Designing a minibinder for a PDZ domain-containing protein

The target is a PDZ domain-containing protein from Pancrustacea, possibly just one domain of it.

Target sequence: MLTKYPEAQGPDRRRYLGITMLTLTPSIMQELQSRGNMTNRFPPDLTHGILVWKIVVGSPAYQAGLQPGDIITHINNHDINSSRDVYKFLEGRGELSMTVVRNGQRYFVSVVPEE

Starting binder sequence: ESEEEDEVFELMIQLMEEYDREEDEPPKRNVDLEDVLEYLYKKYIERNRNSGNKRIVDSFESFLKLFLKLMSSFSFDFFIFFSYLKKQ

Co-folded model of the target and the binder:
Amino acid sequence: MLTKYPEAQGPDRRRYLGITMLTLTPSIMQELQSRGNMTNRFPPDLTHGILVWKIVVGSPAYQAGLQPGDIITHINNHDINSSRDVYKFLEGRGELSMTVVRNGQRYFVSVVPEE
Amino acid sequence: ESEEEDEVFELMIQLMEEYDREEDEPPKRNVDLEDVLEYLYKKYIERNRNSGNKRIVDSFESFLKLFLKLMSSFSFDFFIFFSYLKKQ
């Protein structure tokens, strides 16, 4: 009845990072920012991004030092507003220079996705 | 109120654990959590026939809202630790 991996439209051109990601829509941001114990991770000046939910051990994301809880806000200095933006960079080539927010602090993570 | 939410949270955790422990190797692909949550919601509905709380989970939106509450009710570090170190 249900399938765990819904069939994707068209061929999968996306390179592999090994993350499970959540687009931080305005509704989700509002819910998370309204909770007192989440303020350090979702500060009020954070407006967009992708929350990294899970990282596969040994994946390119893992090797690059990306961590669960990181919020990806930029890739190669372009704003990342949704998972669609991430997938566009994964359809390309080369290294990804990510800007992440971790515990309210900015970090830079360089990832070489698996082809 | 709290007891009803605790029942939903217990099933959510169970479904997430089952999702992570399926023996079939998933294909190497990046995953949208919203798609996982939609899958888990449908599994929740299937199992909810005998013990469900239809009063608090009546849509995917309410399921998502409770998931976000669960995420923040446990320490965020605890939830990350659990997702990160769960392998045999």

Nothing here is measured in an assay; all structures and effects on binding are a model's predictions.

1. What happens when the starting binder receives V31I, in a loop, and Y39F, in helix 2? Result: The pair is predicted to be neutral. I31 keeps valine's backbone hydrogen bonds to target I19 and M21 and its contact with T20, while adding target Y5. F39 lies against target L2, T3 and K4 just as tyrosine does, so the hydroxyl appears dispensable. The starting binder remains the best design so far.

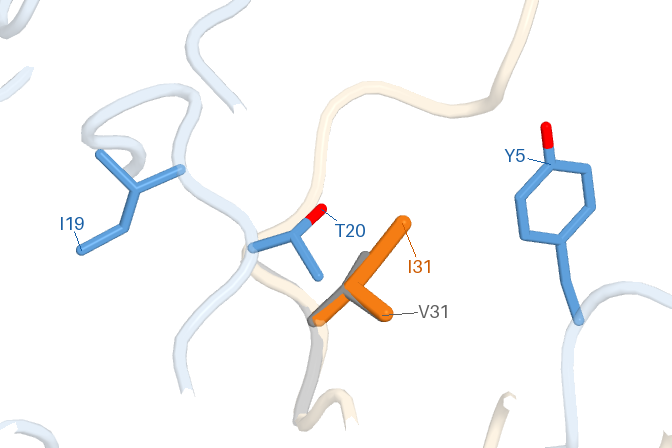
V31I is shown with the old side chain in gray, the new one in orange, and target Y5, I19 and T20 in blue. Here and below, any dashes link polar atoms that lie close in one sampled model; the discussion ignores those that don't recur across predictions.

2. How does the binder fare with F79D, which trades a ring for an acid in helix 5? Result: This edit is predicted to boost binding and is carried forward. F79 rests on target W53, whereas D79 has no lasting partner. Elsewhere, binder L64 and L68 gain contacts with target I28 and L32, respectively, and the binder's S75 backbone hydrogen-bonds to target R41. Binder M71 leaves target L32, and binder S72 loses hydrogen bonds to target R35 and N37. The benefit probably comes from the interface settling differently, since the aspartate holds nothing itself.

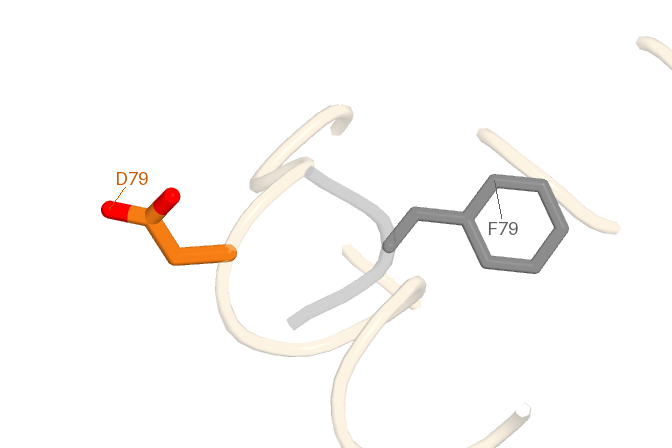
F79D is shown with the old binder superimposed on the new pose and no target residue near enough to draw.

3. What follows from placing aspartates in helix 2 and a loop, with E34D and S75D? Result: The calculation strongly disfavors this candidate. E34 touches target L22 and hydrogen-bonds to T23, including its backbone, but D34, one carbon shorter, only grazes that strand. Position 75 keeps its backbone bond to target R41, while binder D32 and F82 lose target Y87 and K54, respectively. Reduced reach at 34 is a plausible cause, though neither edit is tested alone.

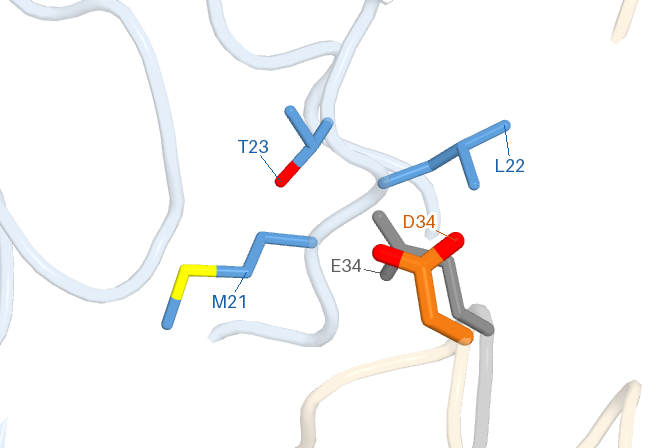
E34D is shown beside target M21, L22 and T23.

4. Do K69V in helix 4 and D77R in a loop help or hurt? Result: Together they are predicted to diminish binding. Valine retains lysine's contact with target R35. D77 is marginally in touch with target R41, and R77 finds no steady partner; binder E34 also loses part of its hold on target L22 and T23. Turning a negative charge positive near an arginine may be unfavorable, but the two edits cannot be separated.

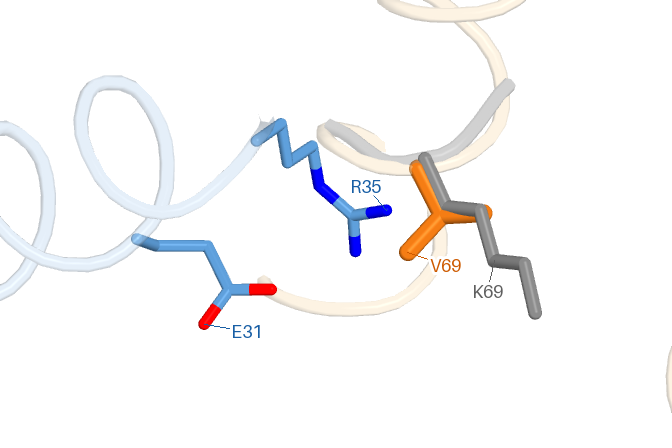
K69V appears with target E31 and R35.

5. Suppose two phenylalanines become charged, through F67E in helix 4 and F76K in the following loop. How does this compare? Result: The candidate is far inferior by the score. F67 leans on target W53, a contact glutamate gives up. F76 nestles among target L32, M38, R41, F42 and L51, whereas lysine merely brushes target N37. Binder L68, S75 and F78 lose contacts too. These largely nonpolar surfaces probably offer a charged group little compensation for shedding its water.

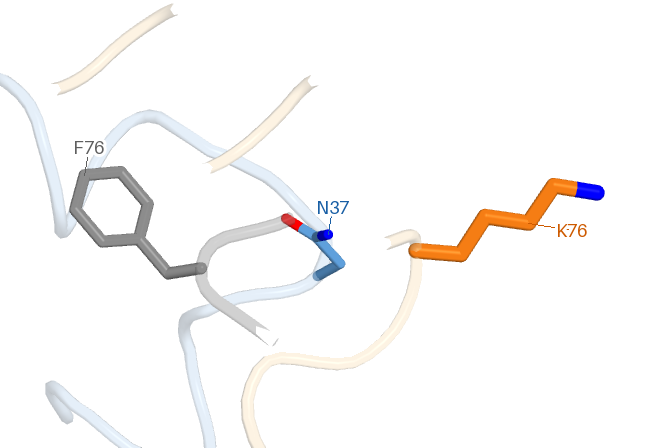
F76K is shown near target N37, with the old binder overlaid on the new pose.

6. What is the effect of D32W, in the loop before helix 2? Result: It is predicted to be harmful. D32 hydrogen-bonds to target S83 and Y87. Tryptophan keeps a bond to Y87 and spreads over target M21, I50, S83, V86 and Y87, but forfeits the bond to S83. Binder D35 also comes near the like-charged target E7. These costs may outweigh the added packing, so a wider footprint need not make a better design.

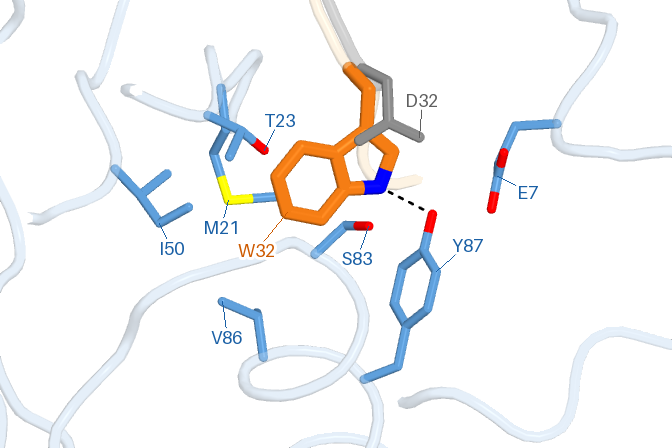
D32W is drawn among target E7, M21, T23, I50, S83, V86 and Y87.

7. Does R29L, earlier in the same loop, make a difference? Result: The edit is predicted to be harmless, but brings no clear gain and is not kept. Arginine only skims target Y16, and leucine settles against target Y5 instead. Neither contact seems to matter much.

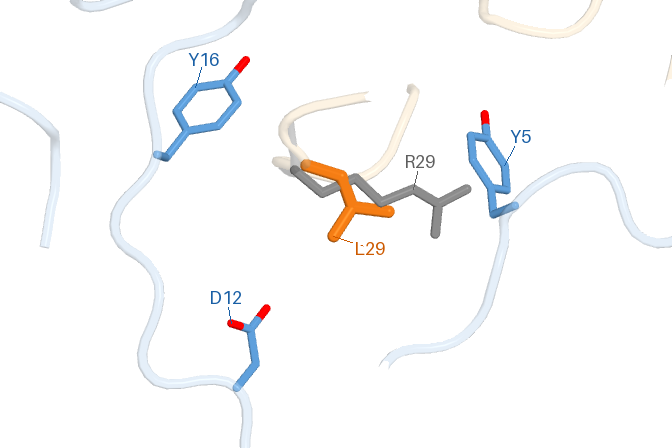
R29L appears with target Y5, D12 and Y16.

8. What comes of shortening two helix 4 side chains with K65A and L68A? Result: Binding is predicted to diminish sharply. K65 has only glancing contact with target E31 and R35, so it has little to lose. L68 fits against target I28, E31 and L32, of which alanine reaches only E31. Binder D32 and E34 also lose contacts. The missing nonpolar bulk at 68 is the likelier cause, although the pair does not prove it.

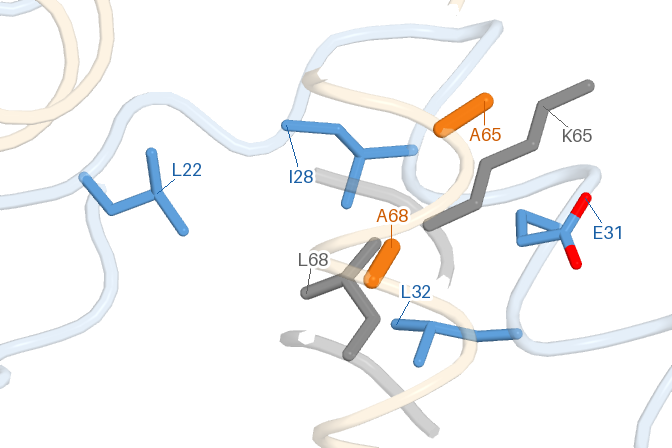
L68A and K65A are shown with target L22, I28, E31 and L32.

9. How does a larger side chain, L68F, do at that site? Result: The calculation disfavors it. Phenylalanine keeps target I28 and L32 and exchanges target E31 for L22. Meanwhile, binder L64 comes off target I28, and binder F76 comes off target L51. The rigid ring may displace its neighbors, which suggests that leucine's size and shape suit this spot better.

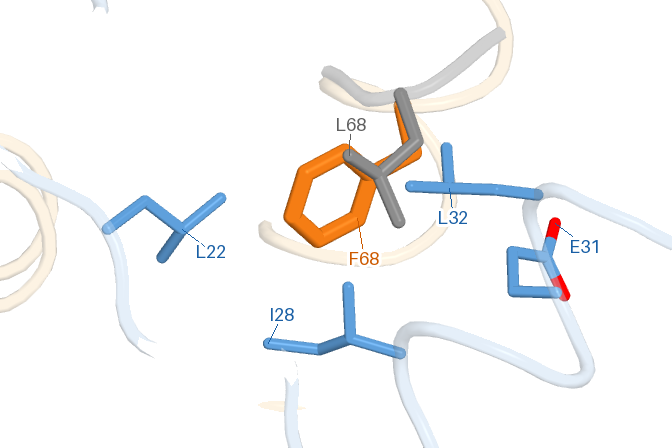
L68F is drawn against target L22, I28, E31 and L32.

10. What does F82M, an exchange of nonpolar residues in helix 5, do? Result: It is predicted to be highly deleterious. F82 lies against target W53 and K54, while methionine makes no stable contact. The salt bridge from binder D20 to target K54 disappears, as does the hold of binder D32 on target Y87, despite some new contacts elsewhere. This lone edit suggests that the flat ring steadies the interface in a way a flexible chain cannot.

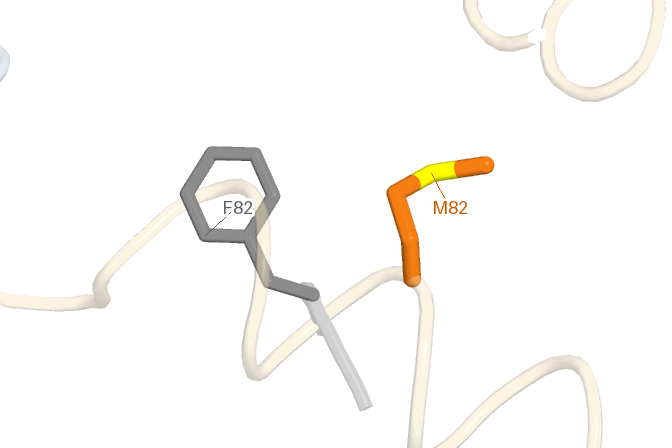
F82M is shown with the old binder fitted onto the new pose and no target residue within drawing range.

11. What if two lysines become aromatic, with K28F in a loop and K69W in helix 4? Result: This candidate is inferior by the score. F28 still touches target Y16 but cannot form lysine's salt bridge to target E114. W69 stays against target R35 and adds a hydrogen bond to target E31, and binder K65 and S72 gain contacts. The lost charge pair may count for more than these additions, though either edit could be responsible.

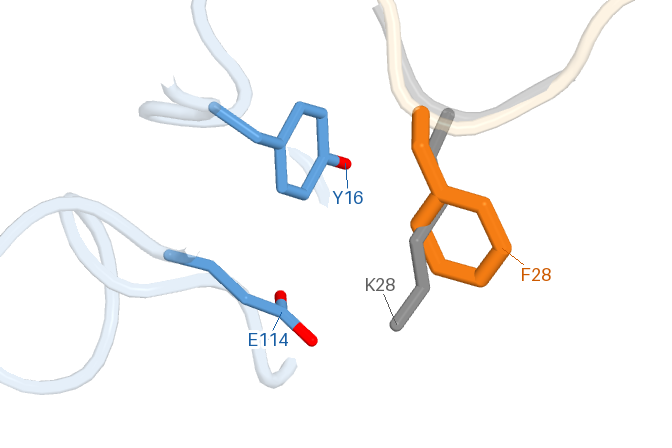
K28F appears beside target Y16 and E114.

12. How do L64H in helix 4 and F76D in the next loop fare together? Result: They are predicted to be deleterious. Histidine preserves leucine's contact with target I28. Aspartate abandons the mostly hydrophobic pocket that F76 fills and only just reaches target N37 and R41. Binder F78 shifts off target W53, and binder E34 loses contacts. As in candidate 5, a charge at 76 seems a poor substitute for the ring, though again a second edit is present.

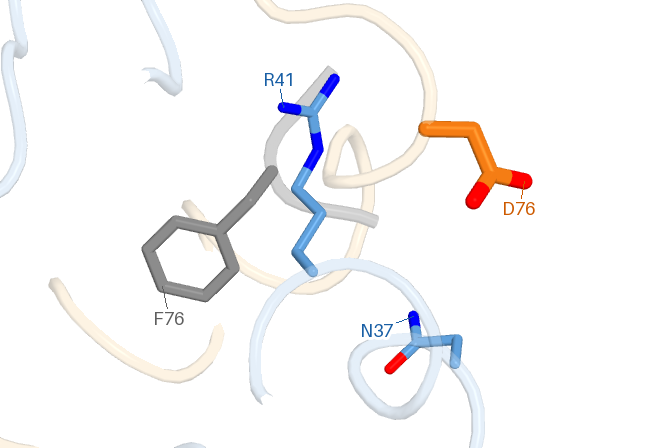
F76D is shown with target N37 and R41, the old binder superimposed on the new pose.

13. Where do the loop edits R29M and D32S leave the design? Result: They are predicted to be very harmful. Methionine trades a faint contact with target Y16 for packing against Y5, much like the harmless leucine in candidate 7. Serine loses aspartate's hydrogen bonds to target S83 and Y87 and hardly reaches either. That points to D32S as the probable cause, and agrees with candidate 6 in suggesting that aspartate's particular bonds matter.

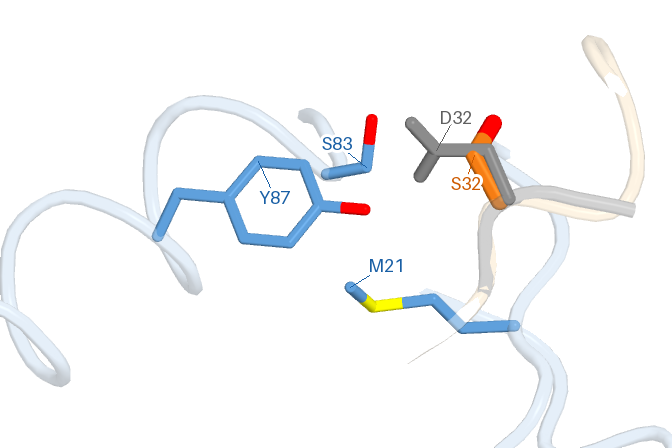
D32S is drawn near target M21, S83 and Y87.

14. What is the outcome of L11S and E22K, both in helix 1? Result: The candidate is superior by the score and becomes the best design so far, adding both edits to F79D. Neither position has a persistent target contact before or after the change. The contacts therefore do not explain the gain, and neither edit can be credited alone.

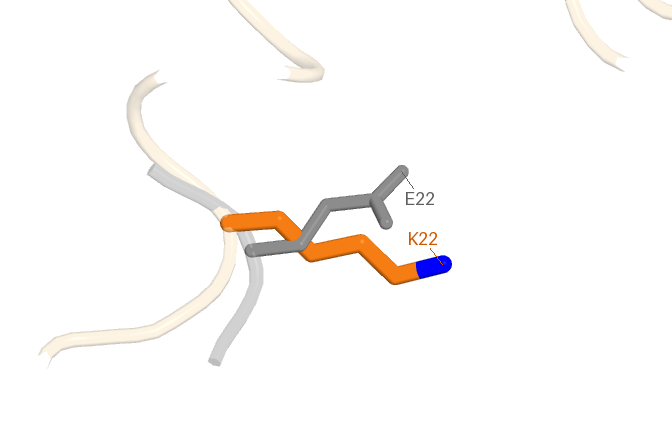
E22K is shown with no target residue close enough to include.

15. Do E61D and K69R, which preserve the charges in helix 4, change the prediction? Result: The pair is disfavored by the calculation relative to candidate 14. Either acid at 61 only grazes target S27. R69 touches target R35 as lysine does, but now brings the two positive charges close, and binder F78 loses target L51. Repulsion may contribute, although no candidate edits position 69 alone.

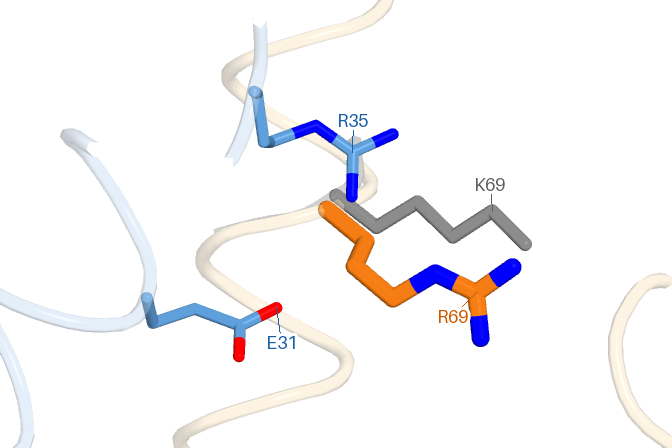
K69R appears alongside target E31 and R35.

16. How does the design respond to E34Q in helix 2 and L64K in helix 4? Result: These edits are predicted to diminish binding. Lysine still reaches target I28, presumably through its hydrocarbon stem. Glutamine loses glutamate's contact with target L22 and hydrogen bonds to T23, and merely brushes target M21. Binder D32 and F78 also lose target Y87 and L51, respectively. Taken with candidate 3, this suggests that position 34 needs both length and negative charge.

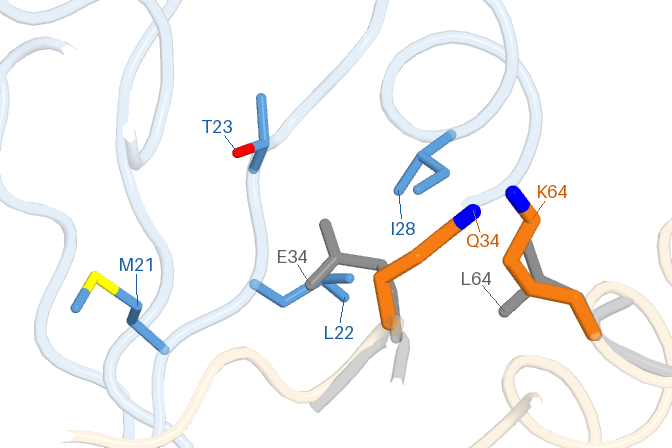
E34Q and L64K are shown with target M21, L22, T23 and I28.

The best design overall is candidate 14, which carries L11S, E22K and F79D. It is predicted to bind better than the starting binder, and its interface is modelled with confidence.

Final binder sequence: ESEEEDEVFESMIQLMEEYDRKEDEPPKRNVDLEDVLEYLYKKYIERNRNSGNKRIVDSFESFLKLFLKLMSSFSFDFDIFFSYLKKQ

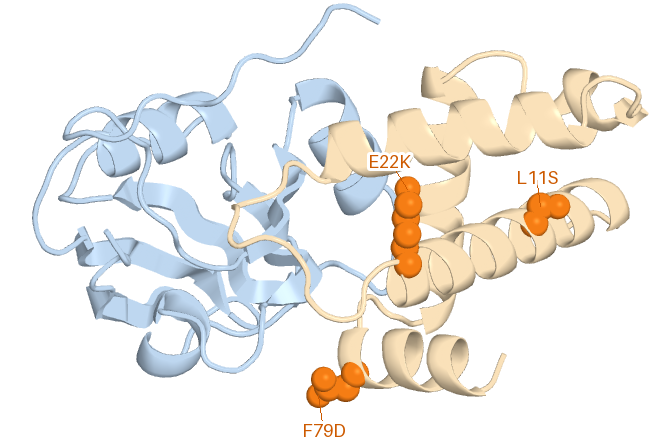
The whole final complex is shown with the target in pale blue, the binder in pale orange, and the side chains from L11S, E22K and F79D as orange spheres.

What does this target want from a binder? The predictions favor a polar grip along one target strand, where the backbones of binder V31 and L33 pair with target I19 and M21. Beside that pairing, they favor aspartate at binder position 32, bonded to target S83 and Y87, and glutamate at 34, bonded to target T23. Binder N30 adds hydrogen bonds to the target's backbone, while binder D20 and K28 form salt bridges with target K54 and E114, respectively.

The predictions also favor a closely fitted hydrophobic face. Binder F67, M71, F78, F81 and F82 gather around target W53, with the clearest evidence for a ring at 82. Binder F76 fills the pocket of target L32, M38, F42 and L51, and leucine suits binder position 68 against target I28 and L32. Yet more hydrophobic contact is not always preferred, since aspartate beats phenylalanine at 79.

Binder positions 29, 31 and 39 appear to tolerate some change. The calculations argue against tryptophan at 32, phenylalanine at 68 and methionine at 82. With less certainty, because the edits come in pairs, they also argue against charges at 67 or 76, serine at 32, shortening or neutralizing E34, trimming L68, and replacing K28 or K69.